Swaps in a nanobody against a DUF2116 family Zn-ribbon protein

Target, a DUF2116 family Zn-ribbon domain-containing protein from Bacteroidota: MKNCQECGQPIIGRMDKKFCSDLCRNSFNNRLNSNSYNIVRNINNQLRKNRRILEELCPDDKSKTTKSILLSKGFDFNFITNIRPTLKGSIYHFVYDYGYLELDHDFYLIVKDKRLEK

Starting nanobody (numbered sequentially along the chain): QLQLVESGGGLVQPGGSLRLSCEASGFTLSKNDVGWYRQAPGKQRELVAFINVLGDTSYADSVKGRFTISRDNAKNTVYLQMNSLRPEDTAIYYCATDDPKNPDPEEPFDYWGKGTPVTVSS

A model of the two together, with the target as the first chain:
């Protein structure tokens, strides 16, 4: 005897059946999506927010900003996708196709990585 | 050919006000980030006010609430309104901007004016 993975009631039918009804299947999948991906979804949401902030502050290929402007828009410096060192030894932090570089005294350069626009 | 000219500096008493102007020739400032820096004798140059291409502004903690940066695109000019001046604001004030054709992302700014002196003395 096989029991429903959501409500625990006996399942009548095929041995590969996991749920007793569409209602139970939908409830289980909704709860799984909420529990299983909350961390990933929250990180992805902050990364998307960070990219949008950099895009807004950099309407062309480069722009400058300050830490206070970034923070006021909700930018979180803990959320980047990658880093890229330059030949001069500086290190850009990237959020997808936008990068930033600290210059001096919380002053930042924002750049668009044109190589990702194929 | 690109040139920045500061003006409006001078001698002022503590608590007084000055408005500095930075006028560009050879390009338009409406598409440029602009910073005001100052350098006192024996000290390093410091950023005091910044305005980006979108009009967002930022200030050094030492001048917050007293200084205001603004842009007048019709006059191709950026201003620094300095209120409640203190003796420690005494410095040469420089405006700076990017060369719109220079892709070098690692310098604070590409072009600097020659500076306008400000002295706050009782």
């Amino acid at each position: 005897m096989k029991n429903c993975q959501e409500c625990g009631q006996p399942i009548i039918g095929r041995m590969d059946k996991k749920f007793c009804s569409d209602l139970c299947r939908n409830s289980f999948n909704n709860r799984l999506n909420s529990n299983s991906y909350n961390i990933v979804r929250n990180i992805n949401n902050q990364l998307r927010k960070n990219r949008r902030i950099l895009e807004e502050l950099c309407p062309d290929d480069k722009s400058k900003t300050t830490k206070s402007i970034l923070l006021s828009k909700g930018f979180d410096f803990n959320f980047i996708t990658n880093i890229r060192p330059t030949l001069k030894g500086s290190i850009y932090h990237f959020v997808y196709d936008y990068g930033y570089l600290e210059l001096d005294h919380d002053f930042y350069l924002i750049v668009k990585d044109k190589r990702l626009e194929k | 050919q690109l040139q920045l000219v500061e003006s409006g500096g001078g001698l002022v008493q503590p608590g007084g006000s000055l408005r500095l102007s930075c006028e560009a020739s050879g390009f338009t400032l409406s598409k440029n980030d602009v910073g005001w820096y100052r350098q006192a004798p024996g000290k390093q140059r410091e950023l005091v006010a910044f305005i980006n291409v979108l009009g967002d502004t930022s200030y050094a903690d030492s001048v917050k609430g007293r200084f205001t940066i603004s842009r007048d695109n019709a006059k191709n000019t950026v201003y620094l309104q300095m209120n409640s001046l203190r003796p420690e604001d005494t410095a040469i004030y420089y405006c700076a901007t990017d060369d719109p054709k220079n892709p070098d992302p690692e310098e604070p700014f590409d072009y600097w004016g020659k500076g306008t002196p400000v002295t706050v003395s009782s």

All structures and binding outcomes here were predicted by computer, and none was measured.

The first design made the swap D98W in CDR3 and ranked lower than the starting nanobody, which stayed the parent. Binder Asp98 had formed a salt bridge with target Lys64. Tryptophan is much larger and has no charge to pair with a lysine, either of which may have mattered, but the variant could not be placed on the target reliably.

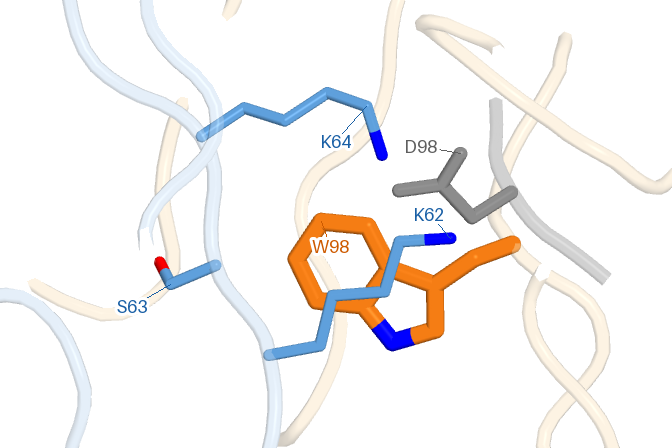
D98W near target Lys62, Ser63 and Lys64, with the old side chain in gray, the new one in orange and target residues in blue. These views use one predicted model apiece and draw its polar contacts as dashes; a bond that most other predictions lack is treated as absent in the text.

F50Y/N52E/S58G, all in CDR2, was predicted to bind more weakly and was dropped. In the parent, binder Phe50 lay against target Lys64, Thr65, Thr66, Ile69 and Phe107, binder Ser58 hydrogen-bonded to target Thr66 and Ser68, and binder Asn52 only grazed the surface. Glycine removed the serine hydroxyl, while the other swaps added a polar group and a charge. The variant's binding geometry was uncertain, and the loss could not be assigned to one swap.

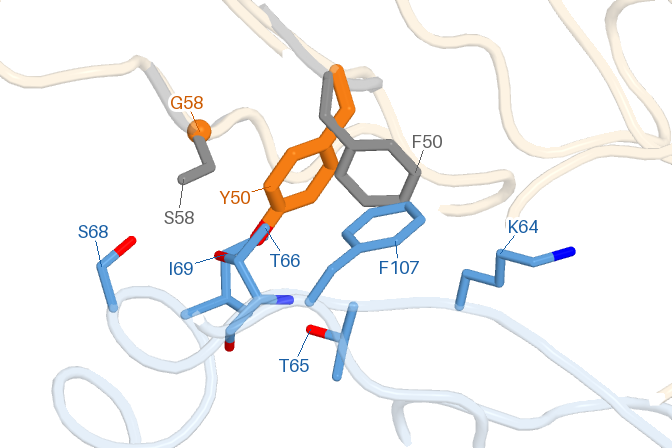
F50Y and S58G laid onto the parent's pose, with target Lys64, Thr65, Thr66, Ser68, Ile69 and Phe107.

With P105L in CDR3, the modelled interface improved. The proline had rested on target Leu109, whereas the leucine packed against target Lys62 and Val111 and made a backbone hydrogen bond to target Tyr92. Leucine offers a longer nonpolar side chain and a freer backbone, which may have helped the loop fit these strands. Binder Asp33 and Asp98 gained salt bridges to target Lys64 and Lys62, respectively, although binder Ser58 lost its hydrogen bonds. This design became the parent.

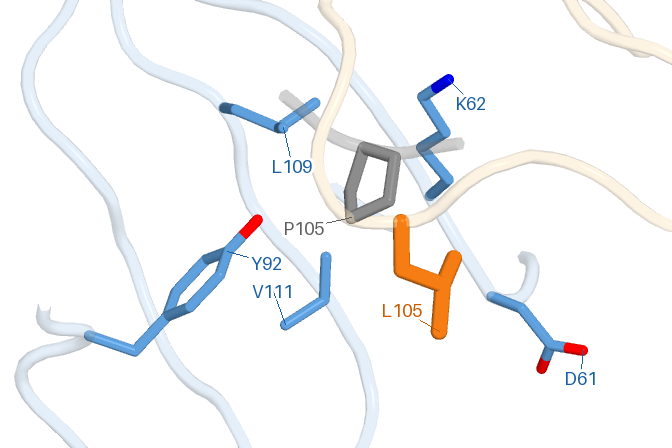
P105L among target Asp61, Lys62, Tyr92, Leu109 and Val111.

F50W/D98E/D104G was computed to be strongly unfavorable and was not kept. It enlarged the closely surrounded ring of binder Phe50, lengthened the acid that bridged target Lys62 and Lys64, and removed binder Asp104, the salt-bridge partner of target Lys88. No dependable arrangement of the complex emerged, so crowding and disturbed charge pairing remained only possible explanations.

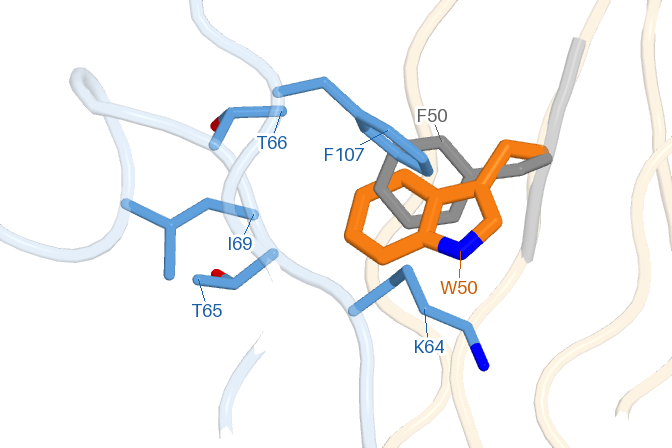
F50W laid onto the parent's pose, with target Lys64, Thr65, Thr66, Ile69 and Phe107.

L54V/S58D/E107R was predicted to bind more tightly, and the nanobody shifted on the target. Binder Val54 kept the leucine's contact with target Leu57 and added target Pro59. Where binder Ser58 had only brushed target Thr66, aspartate hydrogen-bonded to it and packed against target Ile69. Binder Arg107 gave up the glutamate's backbone hydrogen bond to target Lys62 and made only light contacts.

In the shifted pose, binder Phe50 reached target Ile69 and binder Asp56 paired with target Lys73, while binder Asp33 lost its salt bridge. Better seating of CDR2 against the helix bearing Ile69 and Lys73 may explain the gain, though no single swap could be credited. All three were carried forward into the new parent.

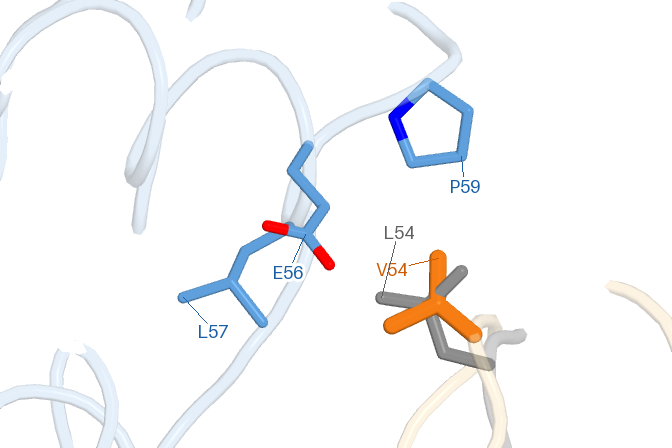
L54V beside target Glu56, Leu57 and Pro59.

The design T57Y/D58L/E106D ranked lower, leaving the parent unchanged. Binder Tyr57 found no lasting partner, and binder Leu58 still touched target Thr66 but lost the hydrogen bond to it. Binder Glu106 had hydrogen-bonded to target Ser90 and Tyr92 and lain against target Leu101. The shorter aspartate kept the bond to Ser90 but otherwise turned to target Thr86 and Lys88. Binder Phe50 also lost much of its packing, so the cost could have arisen in either loop.

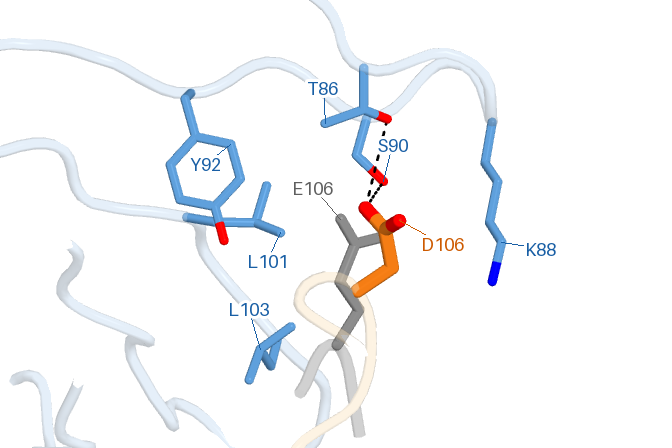
E106D with target Thr86, Lys88, Ser90, Tyr92, Leu101 and Leu103.

Under F50Y/D56Y/T57V, the modelled interface deteriorated sharply, and the swaps were discarded. Binder Tyr50 kept most of the phenylalanine's packing and hydrogen-bonded to the backbone of target Lys64. Binder Tyr56 traded the salt bridge with target Lys73 for hydrogen bonds to target Glu56 and Lys73 and broader packing, while binder position 57 stayed marginal. These contacts did not explain so large a loss, and showed that a design could gain contacts yet fare much worse.

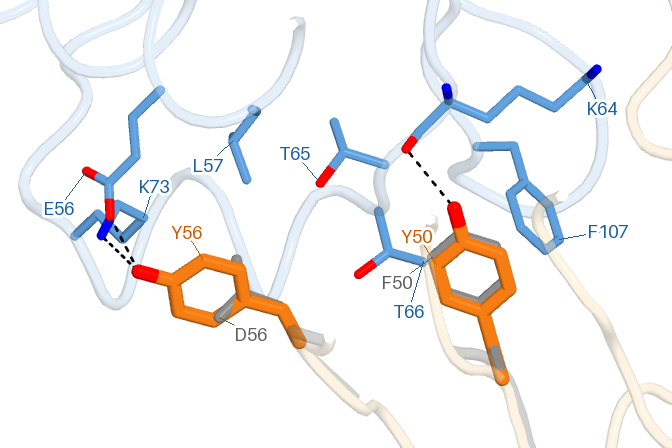
F50Y and D56Y with target Glu56, Leu57, Lys64, Thr65, Thr66, Lys73 and Phe107.

F109N in CDR3 was computed to be unfavorable. Binder Phe109 had packed against the ring of target Phe107, whereas the small, polar asparagine made only glancing contact with that ring and with target Lys64. A backbone hydrogen bond to that lysine also moved from binder Pro108 to Arg107. The likely cost was the loss of nonpolar cover over the target's aromatic ring. The parent kept its phenylalanine.

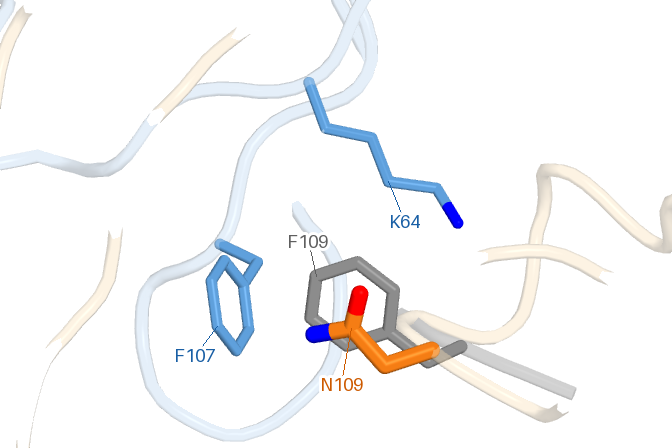
F109N next to target Lys64 and Phe107.

F50L/L105Y/F109P ranked far lower and was set aside. In the parent, binder Phe50 and Phe109 both lay against target Phe107, and binder Leu105 against target Lys62 and Leu109. The design removed both phenylalanine rings, added bulk at position 105 and put a rigid proline into CDR3. Disrupted nonpolar packing was a plausible cause, but the predicted pose was too uncertain to show it.

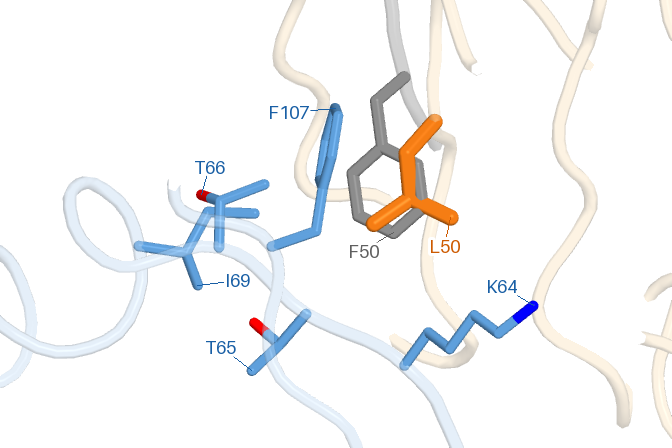
F50L with target Lys64, Thr65, Thr66, Ile69 and Phe107.

The nanobody carrying P108W was predicted to bind more weakly. Binder Pro108 had sat against target Phe107 and made a backbone hydrogen bond to target Lys64. Tryptophan lost both interactions and leaned on target His105 in a neighbouring loop, which suggested that the large ring did not fit where the proline had been. The parent was retained.

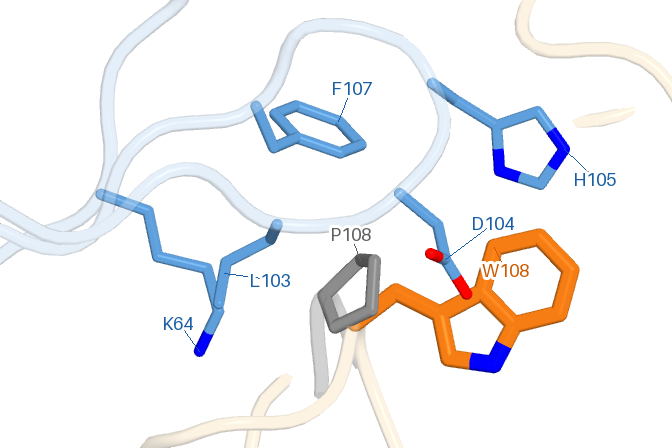
P108W with target Lys64, Leu103, Asp104, His105 and Phe107.

D58L, now made alone, ranked lower than the parent and was dropped. The leucine stayed against target Thr66 but lost the aspartate's hydrogen bond to it, and neither it nor binder Phe50 held on to target Ile69. This suggested that a hydrogen-bond acceptor suited the threonine hydroxyl better than a hydrocarbon did, and that D58L may have contributed to the earlier result with T57Y/D58L/E106D.

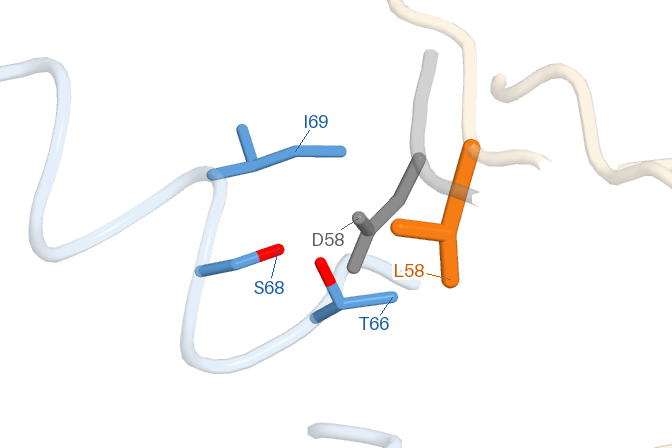
D58L beside target Thr66, Ser68 and Ile69.

N102S left predicted binding about the same and was not adopted. Binder Asn102 had no persistent contact with the target in this parent, and neither did the serine. Exchanging one small polar residue for another there apparently mattered little.

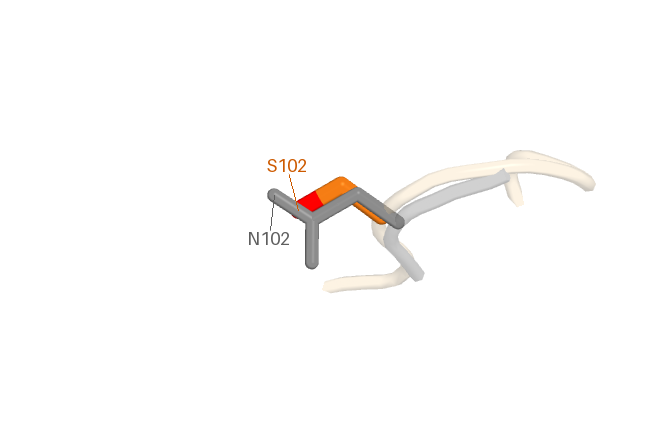
N102S, with no target residue near enough to be drawn.

D56N was computed to be roughly neutral. Asparagine preserved the packing of binder Asp56 against target Ile69 but, being uncharged, lost the salt bridge to target Lys73. That bridge therefore seemed to add little, as often happens when water competes for charged groups at a protein surface. The parent kept the aspartate.

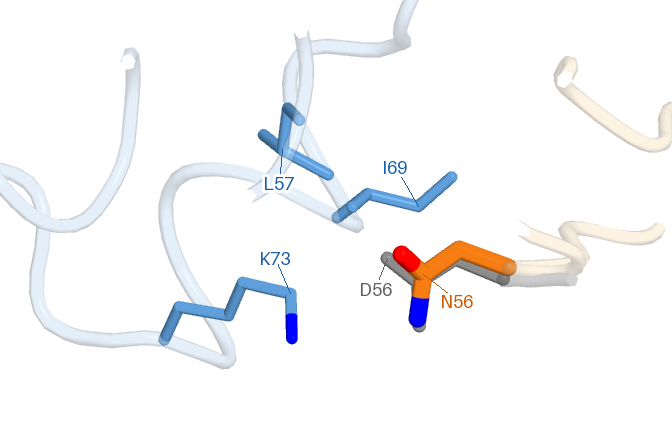
D56N near target Leu57, Ile69 and Lys73.

With D33A in CDR1, the design was predicted to bind much more tightly. Binder Asp33 had packed against target Lys64 and hydrogen-bonded to its backbone, while alanine scarcely reached it. The surroundings reorganized: binder Asn52 gained a hydrogen bond to target Thr65, binder Asp98 packed against target Lys64, and binder Leu105 made a backbone hydrogen bond to the same lysine, which binder Phe50 no longer packed against.

Burying a carboxylate is costly, and Asp33 had no salt bridge in the parent to offset that cost. Alanine may have relieved the penalty and left room for the lysine to settle against CDR3. This design became the parent.

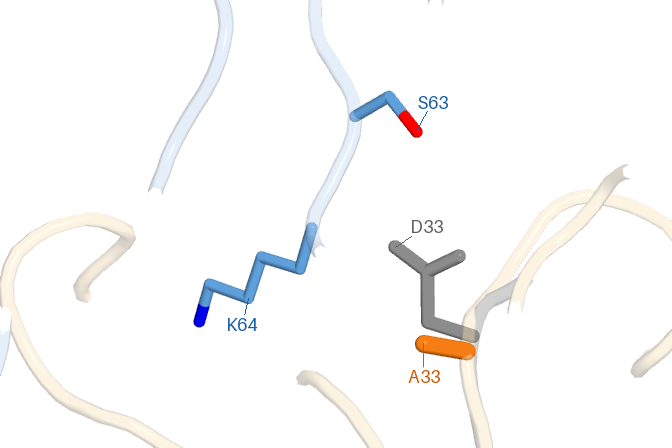
D33A beside target Ser63 and Lys64.

P108V ranked about level with the parent, which was kept. Like binder Pro108, the valine made a backbone hydrogen bond to target Lys64 and packed against target Asp104 and Phe107. Taken with the tryptophan result, this suggested that the position called for a compact side chain without requiring the proline ring itself.

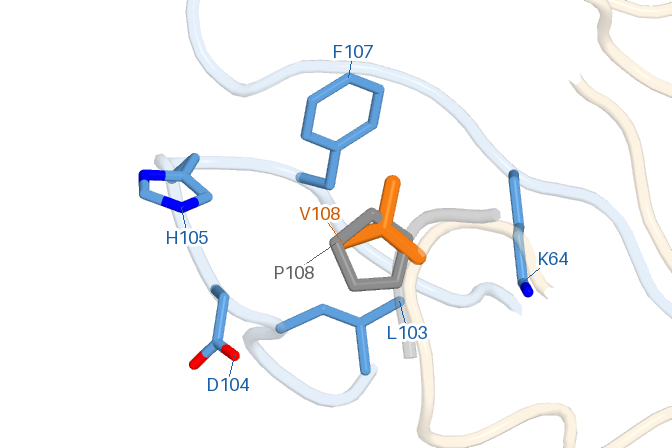
P108V with target Lys64, Leu103, Asp104, His105 and Phe107.

After G55N/D56G/D99N, predicted binding was essentially unchanged, and the swaps were not carried forward. Binder positions 55 and 99 made no stable contact before or after. Binder Gly56 lost the salt bridge to target Lys73 and most of the contact with target Ile69. This agreed with D56N in suggesting that the charge was dispensable, although compensation among the swaps could not be excluded.

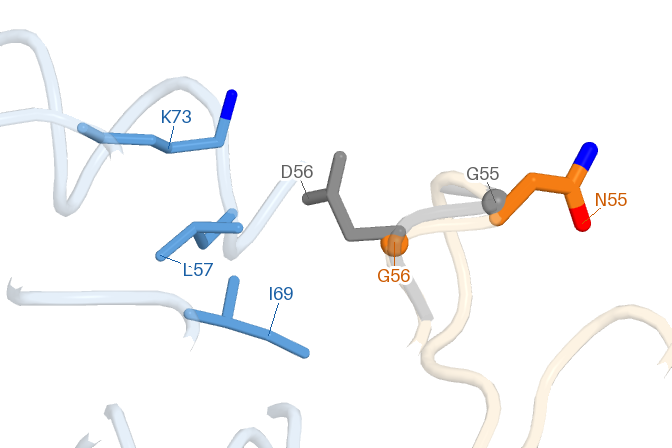
D56G and G55N near target Leu57, Ile69 and Lys73.

The best design overall carried D33A/L54V/S58D/P105L/E107R. It ranked far higher than the starting nanobody, and its interface was predicted with confidence.

Final nanobody: QLQLVESGGGLVQPGGSLRLSCEASGFTLSKNAVGWYRQAPGKQRELVAFINVVGDTDYADSVKGRFTISRDNAKNTVYLQMNSLRPEDTAIYYCATDDPKNPDLERPFDYWGKGTPVTVSS

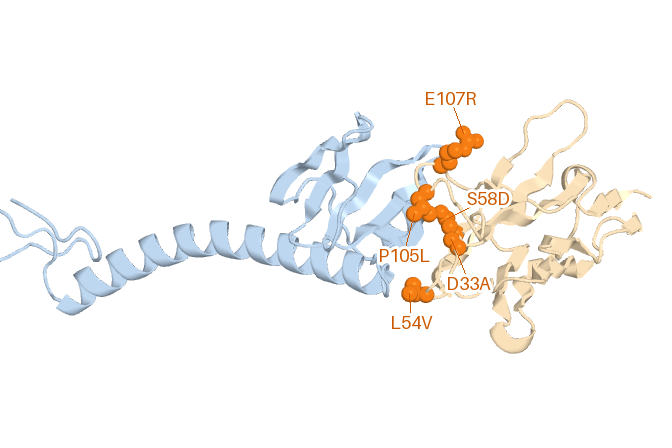
The whole final complex, with the target in pale blue, the binder in pale orange and side chains that differ from the start as orange spheres.

The predictions favored a binder that covered target Phe107 with nonpolar side chains and surrounded target Lys64 with CDR3. Binder Leu47, Phe50, Pro108 and Phe109 supplied the cover, with phenylalanine preferred over asparagine at 109 and a compact proline or valine suiting 108. Every design that replaced Phe50 ranked lower, though each carried other swaps too. Target Lys64 was held by a salt bridge from binder Asp98 and by backbone hydrogen bonds from binder positions 105, 107 and 108. The clearest single gains came from a small, uncharged alanine at binder position 33 and from leucine at 105, which ended up against target Lys62 and Leu109.

Around this core, the predictions favored aspartate at binder position 58, hydrogen-bonded to target Thr66. The best design also placed binder Val53 and Val54 against target Pro59, binder Lys31 against target Asp60, and binder Glu106 against target Ser90 and Tyr92, though their separate contributions were not tested. Binder positions 55, 56, 99 and 102 tolerated some change. The swaps to avoid, by these predictions, were tryptophan at 98 or 108, leucine at 58, and a small polar residue in place of the ring at 109.